The target was a lipid/polyisoprenoid-binding YceI-like domain-containing protein from Actinomycetota.

Target sequence: MTAPSSELAPLPLVPGTWTLDTAHSSVTFQIRHLGVTNVRGRFDTFSATLAVGESLQSVAVDASIDLASINTNQADRDAHLRSTDFFDLAAHPAMTFVSTSISGSGEEYELTGDLSINGVTKPVTFAVEFYGVDTHPADGRVRSGFSATGEIKRSDYGINFNMPLGAGKLALADKVKIELDLQFIAP

Starting minibinder sequence: SEDERIEAITEKVVEIAKKMSNEELENFIDKISYAFLGTKDPVKKKLYLRMHMRLAKLFQEQVRRDQ

All structures and binding effects here were predicted rather than measured, and experiments might show something different.

The first mutant combined F59W and V63F in binder helix 3, and predicted binding was reduced. Phe59 had rested against the target's Leu34, Val36 and Thr37, with binder Val63 also meeting Val36. The mutant could not be placed reliably on the target. Two enlarged side chains may have crowded this patch, and the starting sequence remained the working design.

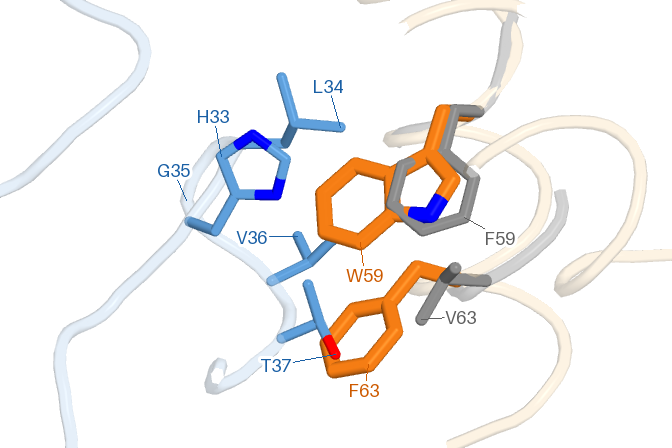
F59W and V63F laid onto the earlier pose near target Leu34, Val36 and Thr37, with old side chains gray, new ones orange and target residues blue. Dashes in these pictures mark polar contacts in a single prediction; the text goes by what most predictions agree on, which may be fewer bonds.

With S33N in helix 2 and M53A in helix 3, predicted binding was essentially unchanged. Ser33 had grazed target Met163, and asparagine only brushed that residue and Phe161. Ala53 kept methionine's contact with target Leu165, which binder Ala56 now also met. Elsewhere, binder Glu26 and Asn27 lost their hydrogen bonds to target His33 and Gln74. Neither mutation was kept.

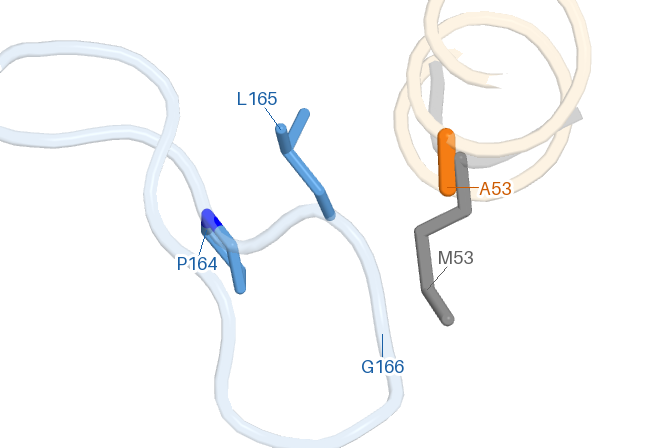
M53A beside target Pro164, Leu165 and Gly166.

Predicted affinity fell with K31L in helix 2 plus A56V and Q60E in helix 3. Lys31 had made no lasting contact, and Ala56 had only skimmed target Leu34 and Leu165. Binder Gln60 had lain against target Val36 and hydrogen-bonded to the Leu34 backbone. Glutamate lacks glutamine's amide donor, a possible cause, although the mutant gave no dependable structure to check.

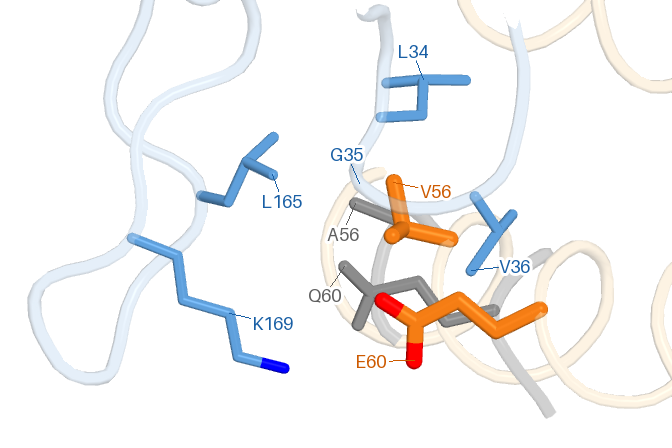
Q60E and A56V with target Leu34, Val36 and Leu165.

A mutant carrying E26R and D30T in helix 2 and H52F in helix 3 was predicted to bind more weakly. Originally, Glu26 hydrogen-bonded to target His33, Asp30 formed a salt bridge with target Arg77, and His52 lay against target Met163. The new arrangement was uncertain, but removing two acids and adding an arginine plausibly suited the positive Arg77 poorly.

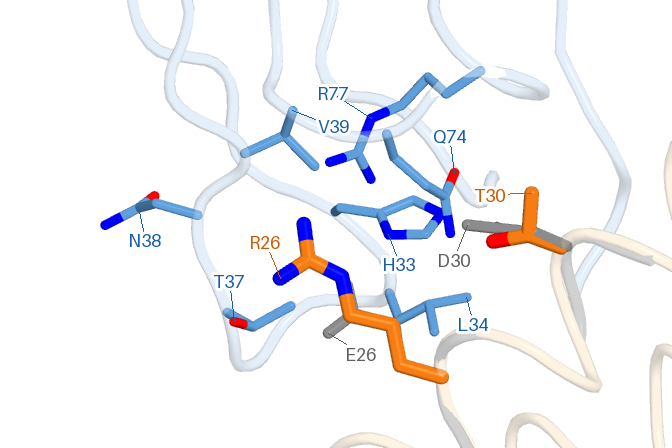
E26R and D30T overlaid on the earlier pose, near target His33, Gln74 and Arg77.

S33D in helix 2, together with A56W and F59I in helix 3, reduced predicted binding. No clear binding mode emerged. Aspartate put a charge where serine had brushed the target's nonpolar Met163, tryptophan added bulk near target Leu34 and Leu165, and isoleucine removed the ring that had covered target Leu34, Val36 and Thr37. Any of these could have contributed.

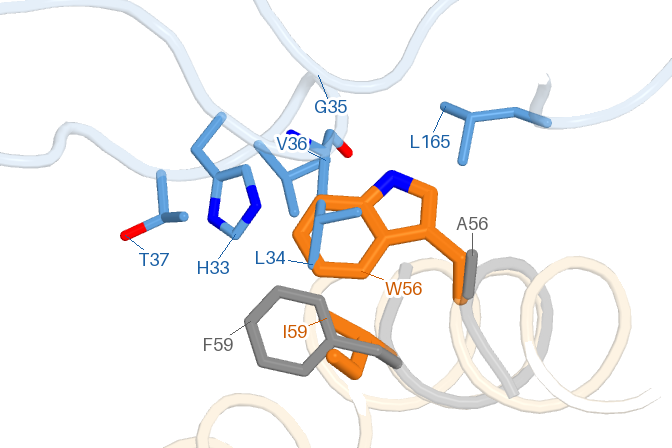
A56W and F59I superimposed on the earlier pose, with target Leu34, Val36, Thr37 and Leu165.

When helix 2 received E26R, D30Y and F36W, predicted affinity fell. The acids that had paired with target His33 and Arg77 were gone, and Phe36, which had nestled against target Met163, gave way to a larger ring. Lost polar pairing and crowding were both possible, but the mutant's placement was too doubtful to distinguish them.

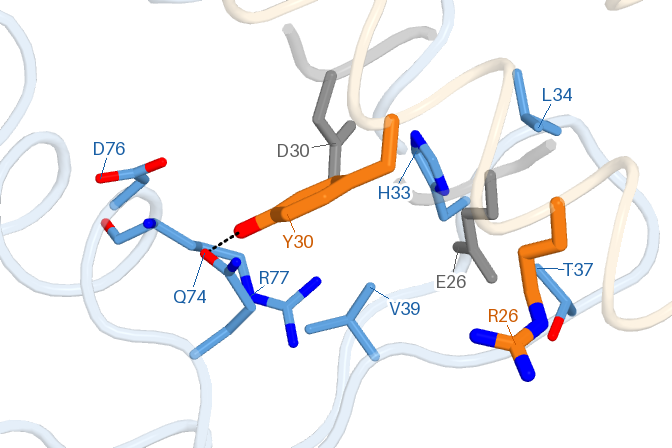
D30Y and E26R near target His33, Asp76 and Arg77.

Pairing D30Q in helix 2 with R64H in helix 3 reduced predicted binding. Arg64 had made only glancing contact with target Val36, whereas Asp30 had supplied the countercharge to target Arg77. Neutral glutamine cannot form that salt bridge, making it the likelier cause, though the mutations were not separated and the new contacts were unresolved.

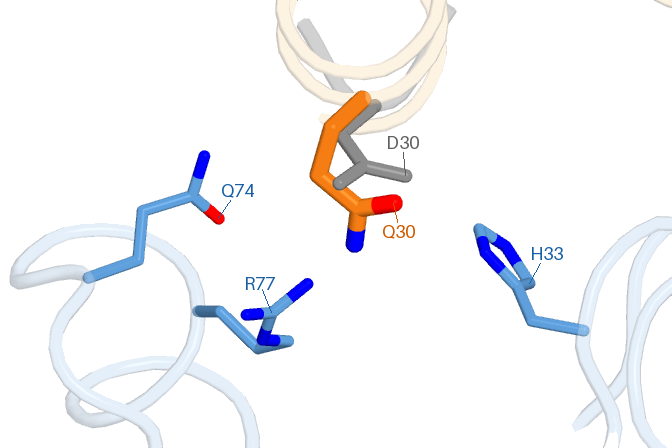
D30Q with target His33, Gln74 and Arg77.

The mutant with E26R in helix 2 and A56Q and V63I in helix 3 was predicted to bind more weakly. It had no trustworthy position on the target. Arginine reversed the charge facing target His33, glutamine brought a longer polar group near target Leu34 and Leu165, and isoleucine enlarged the side chain at target Val36. Their effects could not be untangled, and the working design was still the starting sequence.

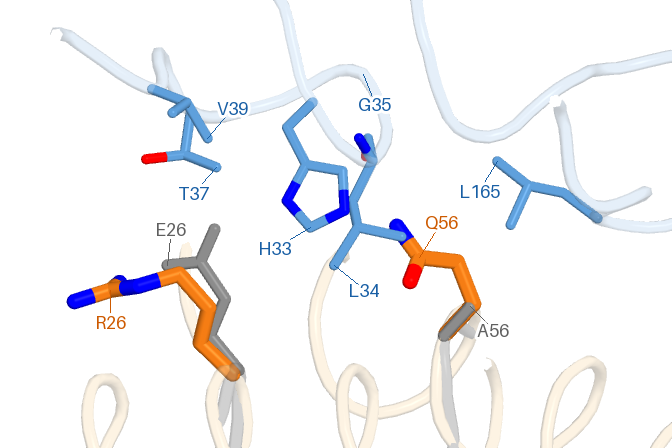
E26R and A56Q laid onto the earlier pose, beside target His33, Leu34 and Leu165.

With A8K in helix 1 and M53Q in helix 3, predicted binding was improved. Neither residue at position 8 engaged the target steadily, and Gln53 lay against target Leu165 as methionine had, so the contacts did not explain the gain. Glutamine's similar length and polar tip might suit a site beside a loop's backbone. Both mutations entered the working design.

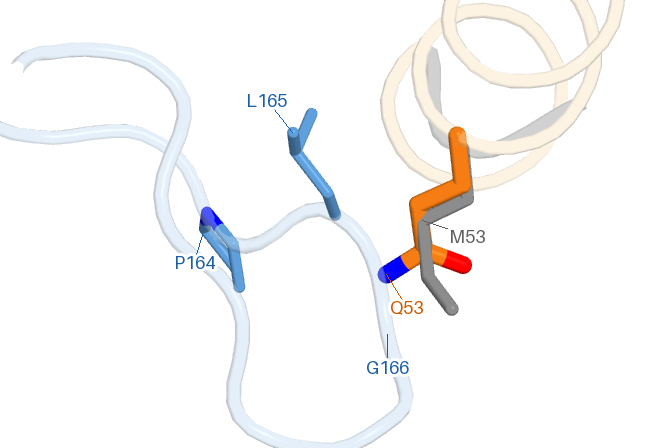
M53Q beside target Pro164, Leu165 and Gly166.

D30N and F36P, both in helix 2, made predicted affinity fall sharply. Asparagine kept aspartate's shape but not the charge that had paired with target Arg77. Proline removed the ring that had met target Met163, and its lack of a backbone NH tends to disrupt helices. Both changes probably hurt, although no reliable complex was obtained.

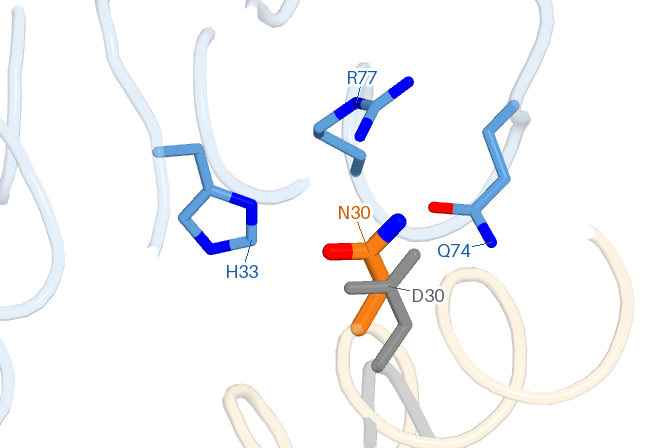
D30N near target His33, Gln74 and Arg77.

Predicted binding was greatly reduced by E26G in helix 2 with F59E in helix 3. In the working design, Glu26 now only skimmed target His33 and Thr37, while Phe59 still covered target Leu34, Val36 and Thr37. The mutant's contacts were uncertain. A carboxylate probably suited that largely nonpolar patch badly, and glycine may also have loosened helix 2.

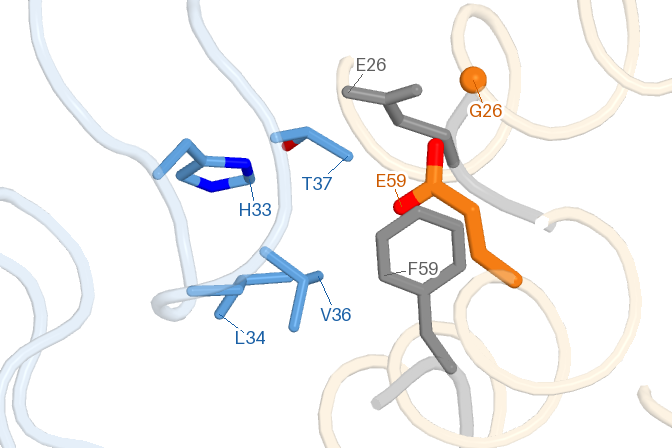
F59E and E26G with target His33, Leu34, Val36 and Thr37.

A mutant combining T10V in helix 1 with S33M and A35K in helix 2 was predicted to bind much more tightly. Where serine had scarcely reached target Met163, binder Met33 settled against both Phe161 and Met163. Binder Gln53 also gained a hydrogen bond to the backbone of target Pro164. Positions 10 and 35 had no persistent target contact before or after. Methionine's long, flexible, nonpolar chain offered the most direct explanation, though its effect was not isolated. All three mutations joined the working design.

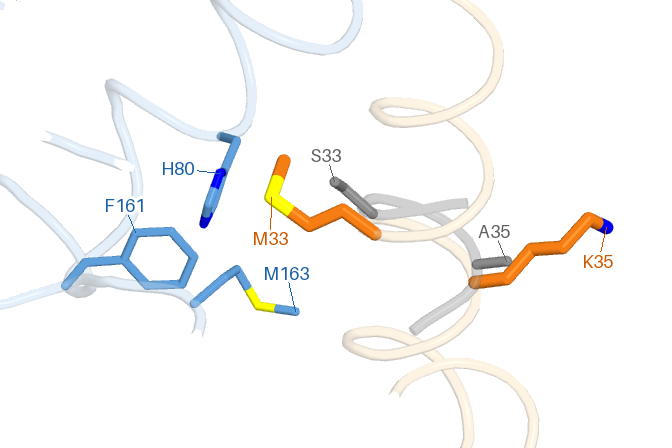
S33M and A35K with target His80, Phe161 and Met163.

Predicted affinity fell steeply with Y34D in helix 2 and V63M in helix 3. Tyr34 had leaned against target Asp76 and His80, and aspartate replaced that packing with a negative charge close to Asp76. Binder Met63 preserved valine's contact with target Val36. Repulsion and the missing ring therefore seemed the likelier causes, and neither mutation was retained.

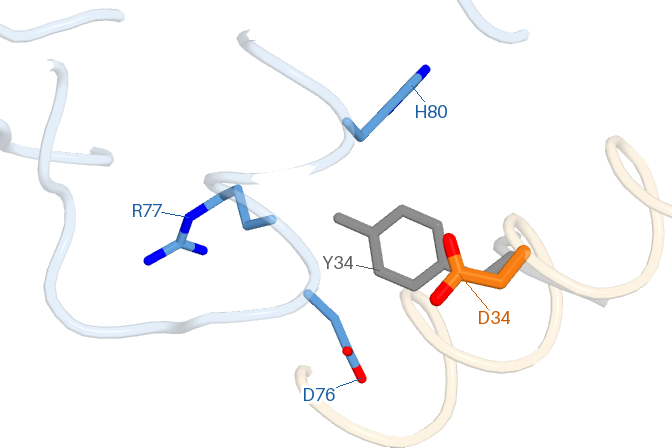
Y34D beside target Asp76, Arg77 and His80.

K8A in helix 1 and M33A in helix 2 together reduced predicted binding greatly. Ala33 still met target Met163 but lost methionine's contact with target Phe161, supporting the idea that reach mattered here. Position 8 again lacked a steady contact, although an indirect role remained possible, since Lys8 had arrived with an earlier gain. The working design kept Lys8 and Met33.

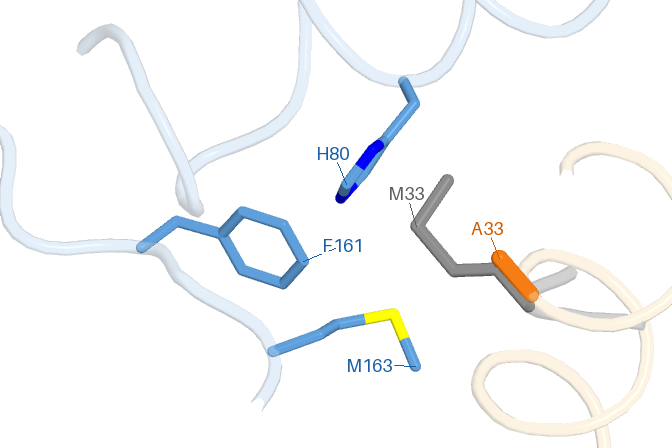
M33A with target His80, Phe161 and Met163.

With I29N and D30G in helix 2, the binder was predicted to bind more weakly. Ile29 had packed against target Leu34, which the polar asparagine hardly reached, and glycine gave up the salt bridge to target Arg77. Binder Ala56 and Gln60 gained packing against Leu34, apparently too little to compensate. Both mutations were dropped.

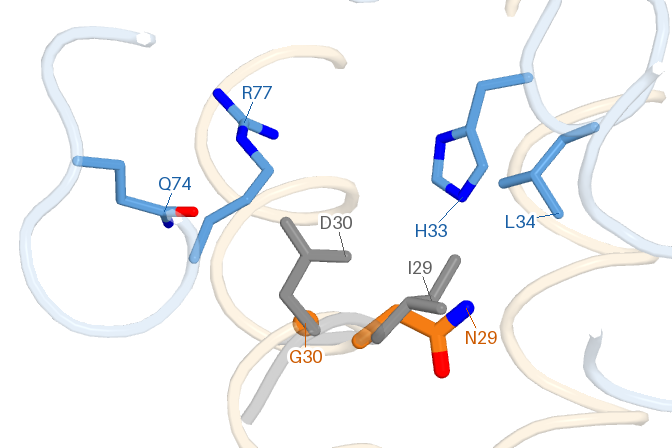
D30G and I29N near target His33, Leu34, Gln74 and Arg77.

The best design overall carried A8K, T10V, S33M, A35K and M53Q. It was predicted to bind much more tightly than the starting design, and its interface was modelled with confidence.

Final sequence: SEDERIEKIVEKVVEIAKKMSNEELENFIDKIMYKFLGTKDPVKKKLYLRMHQRLAKLFQEQVRRDQ

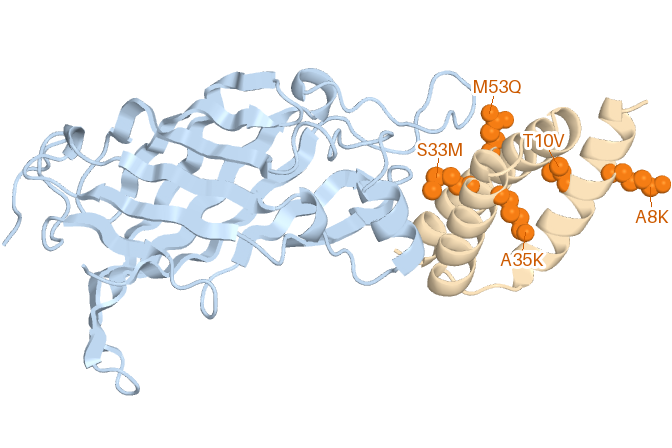
The whole final complex, with the target pale blue, the binder pale orange and side chains that differ from the start shown as orange spheres.

The predictions favored a largely nonpolar face on binder helices 2 and 3, supported by specific polar pairings. At the target loop spanning Phe161 to Leu165, they favored a long hydrophobic side chain at binder position 33, where methionine reached both Phe161 and Met163. Binder Phe36 and His52 also met Met163, and Leu49 rested on target Pro164. Position 53 appeared more tolerant, with glutamine offering both packing and a backbone hydrogen bond.

At target Leu34, Val36 and Thr37, the favored binder kept aliphatic Ile29, aromatic Phe59, compact Val63 and the hydrogen-bonding amide of Gln60. Along the target helix, it kept a negative charge at position 30 for Arg77, an aromatic ring at 34 against Asp76 and His80, and a leucine at 37 between His80 and the loop's Phe161.

The predictions disfavored mutants that removed Asp30's charge, put acids at binder positions 33, 34, 59 or 60, shortened Met33, made position 29 polar, added bulk at 56 or 59, or introduced Arg26, glycine or proline into helix 2. Because every mutant combined mutations, these preferences for individual positions remained inferences.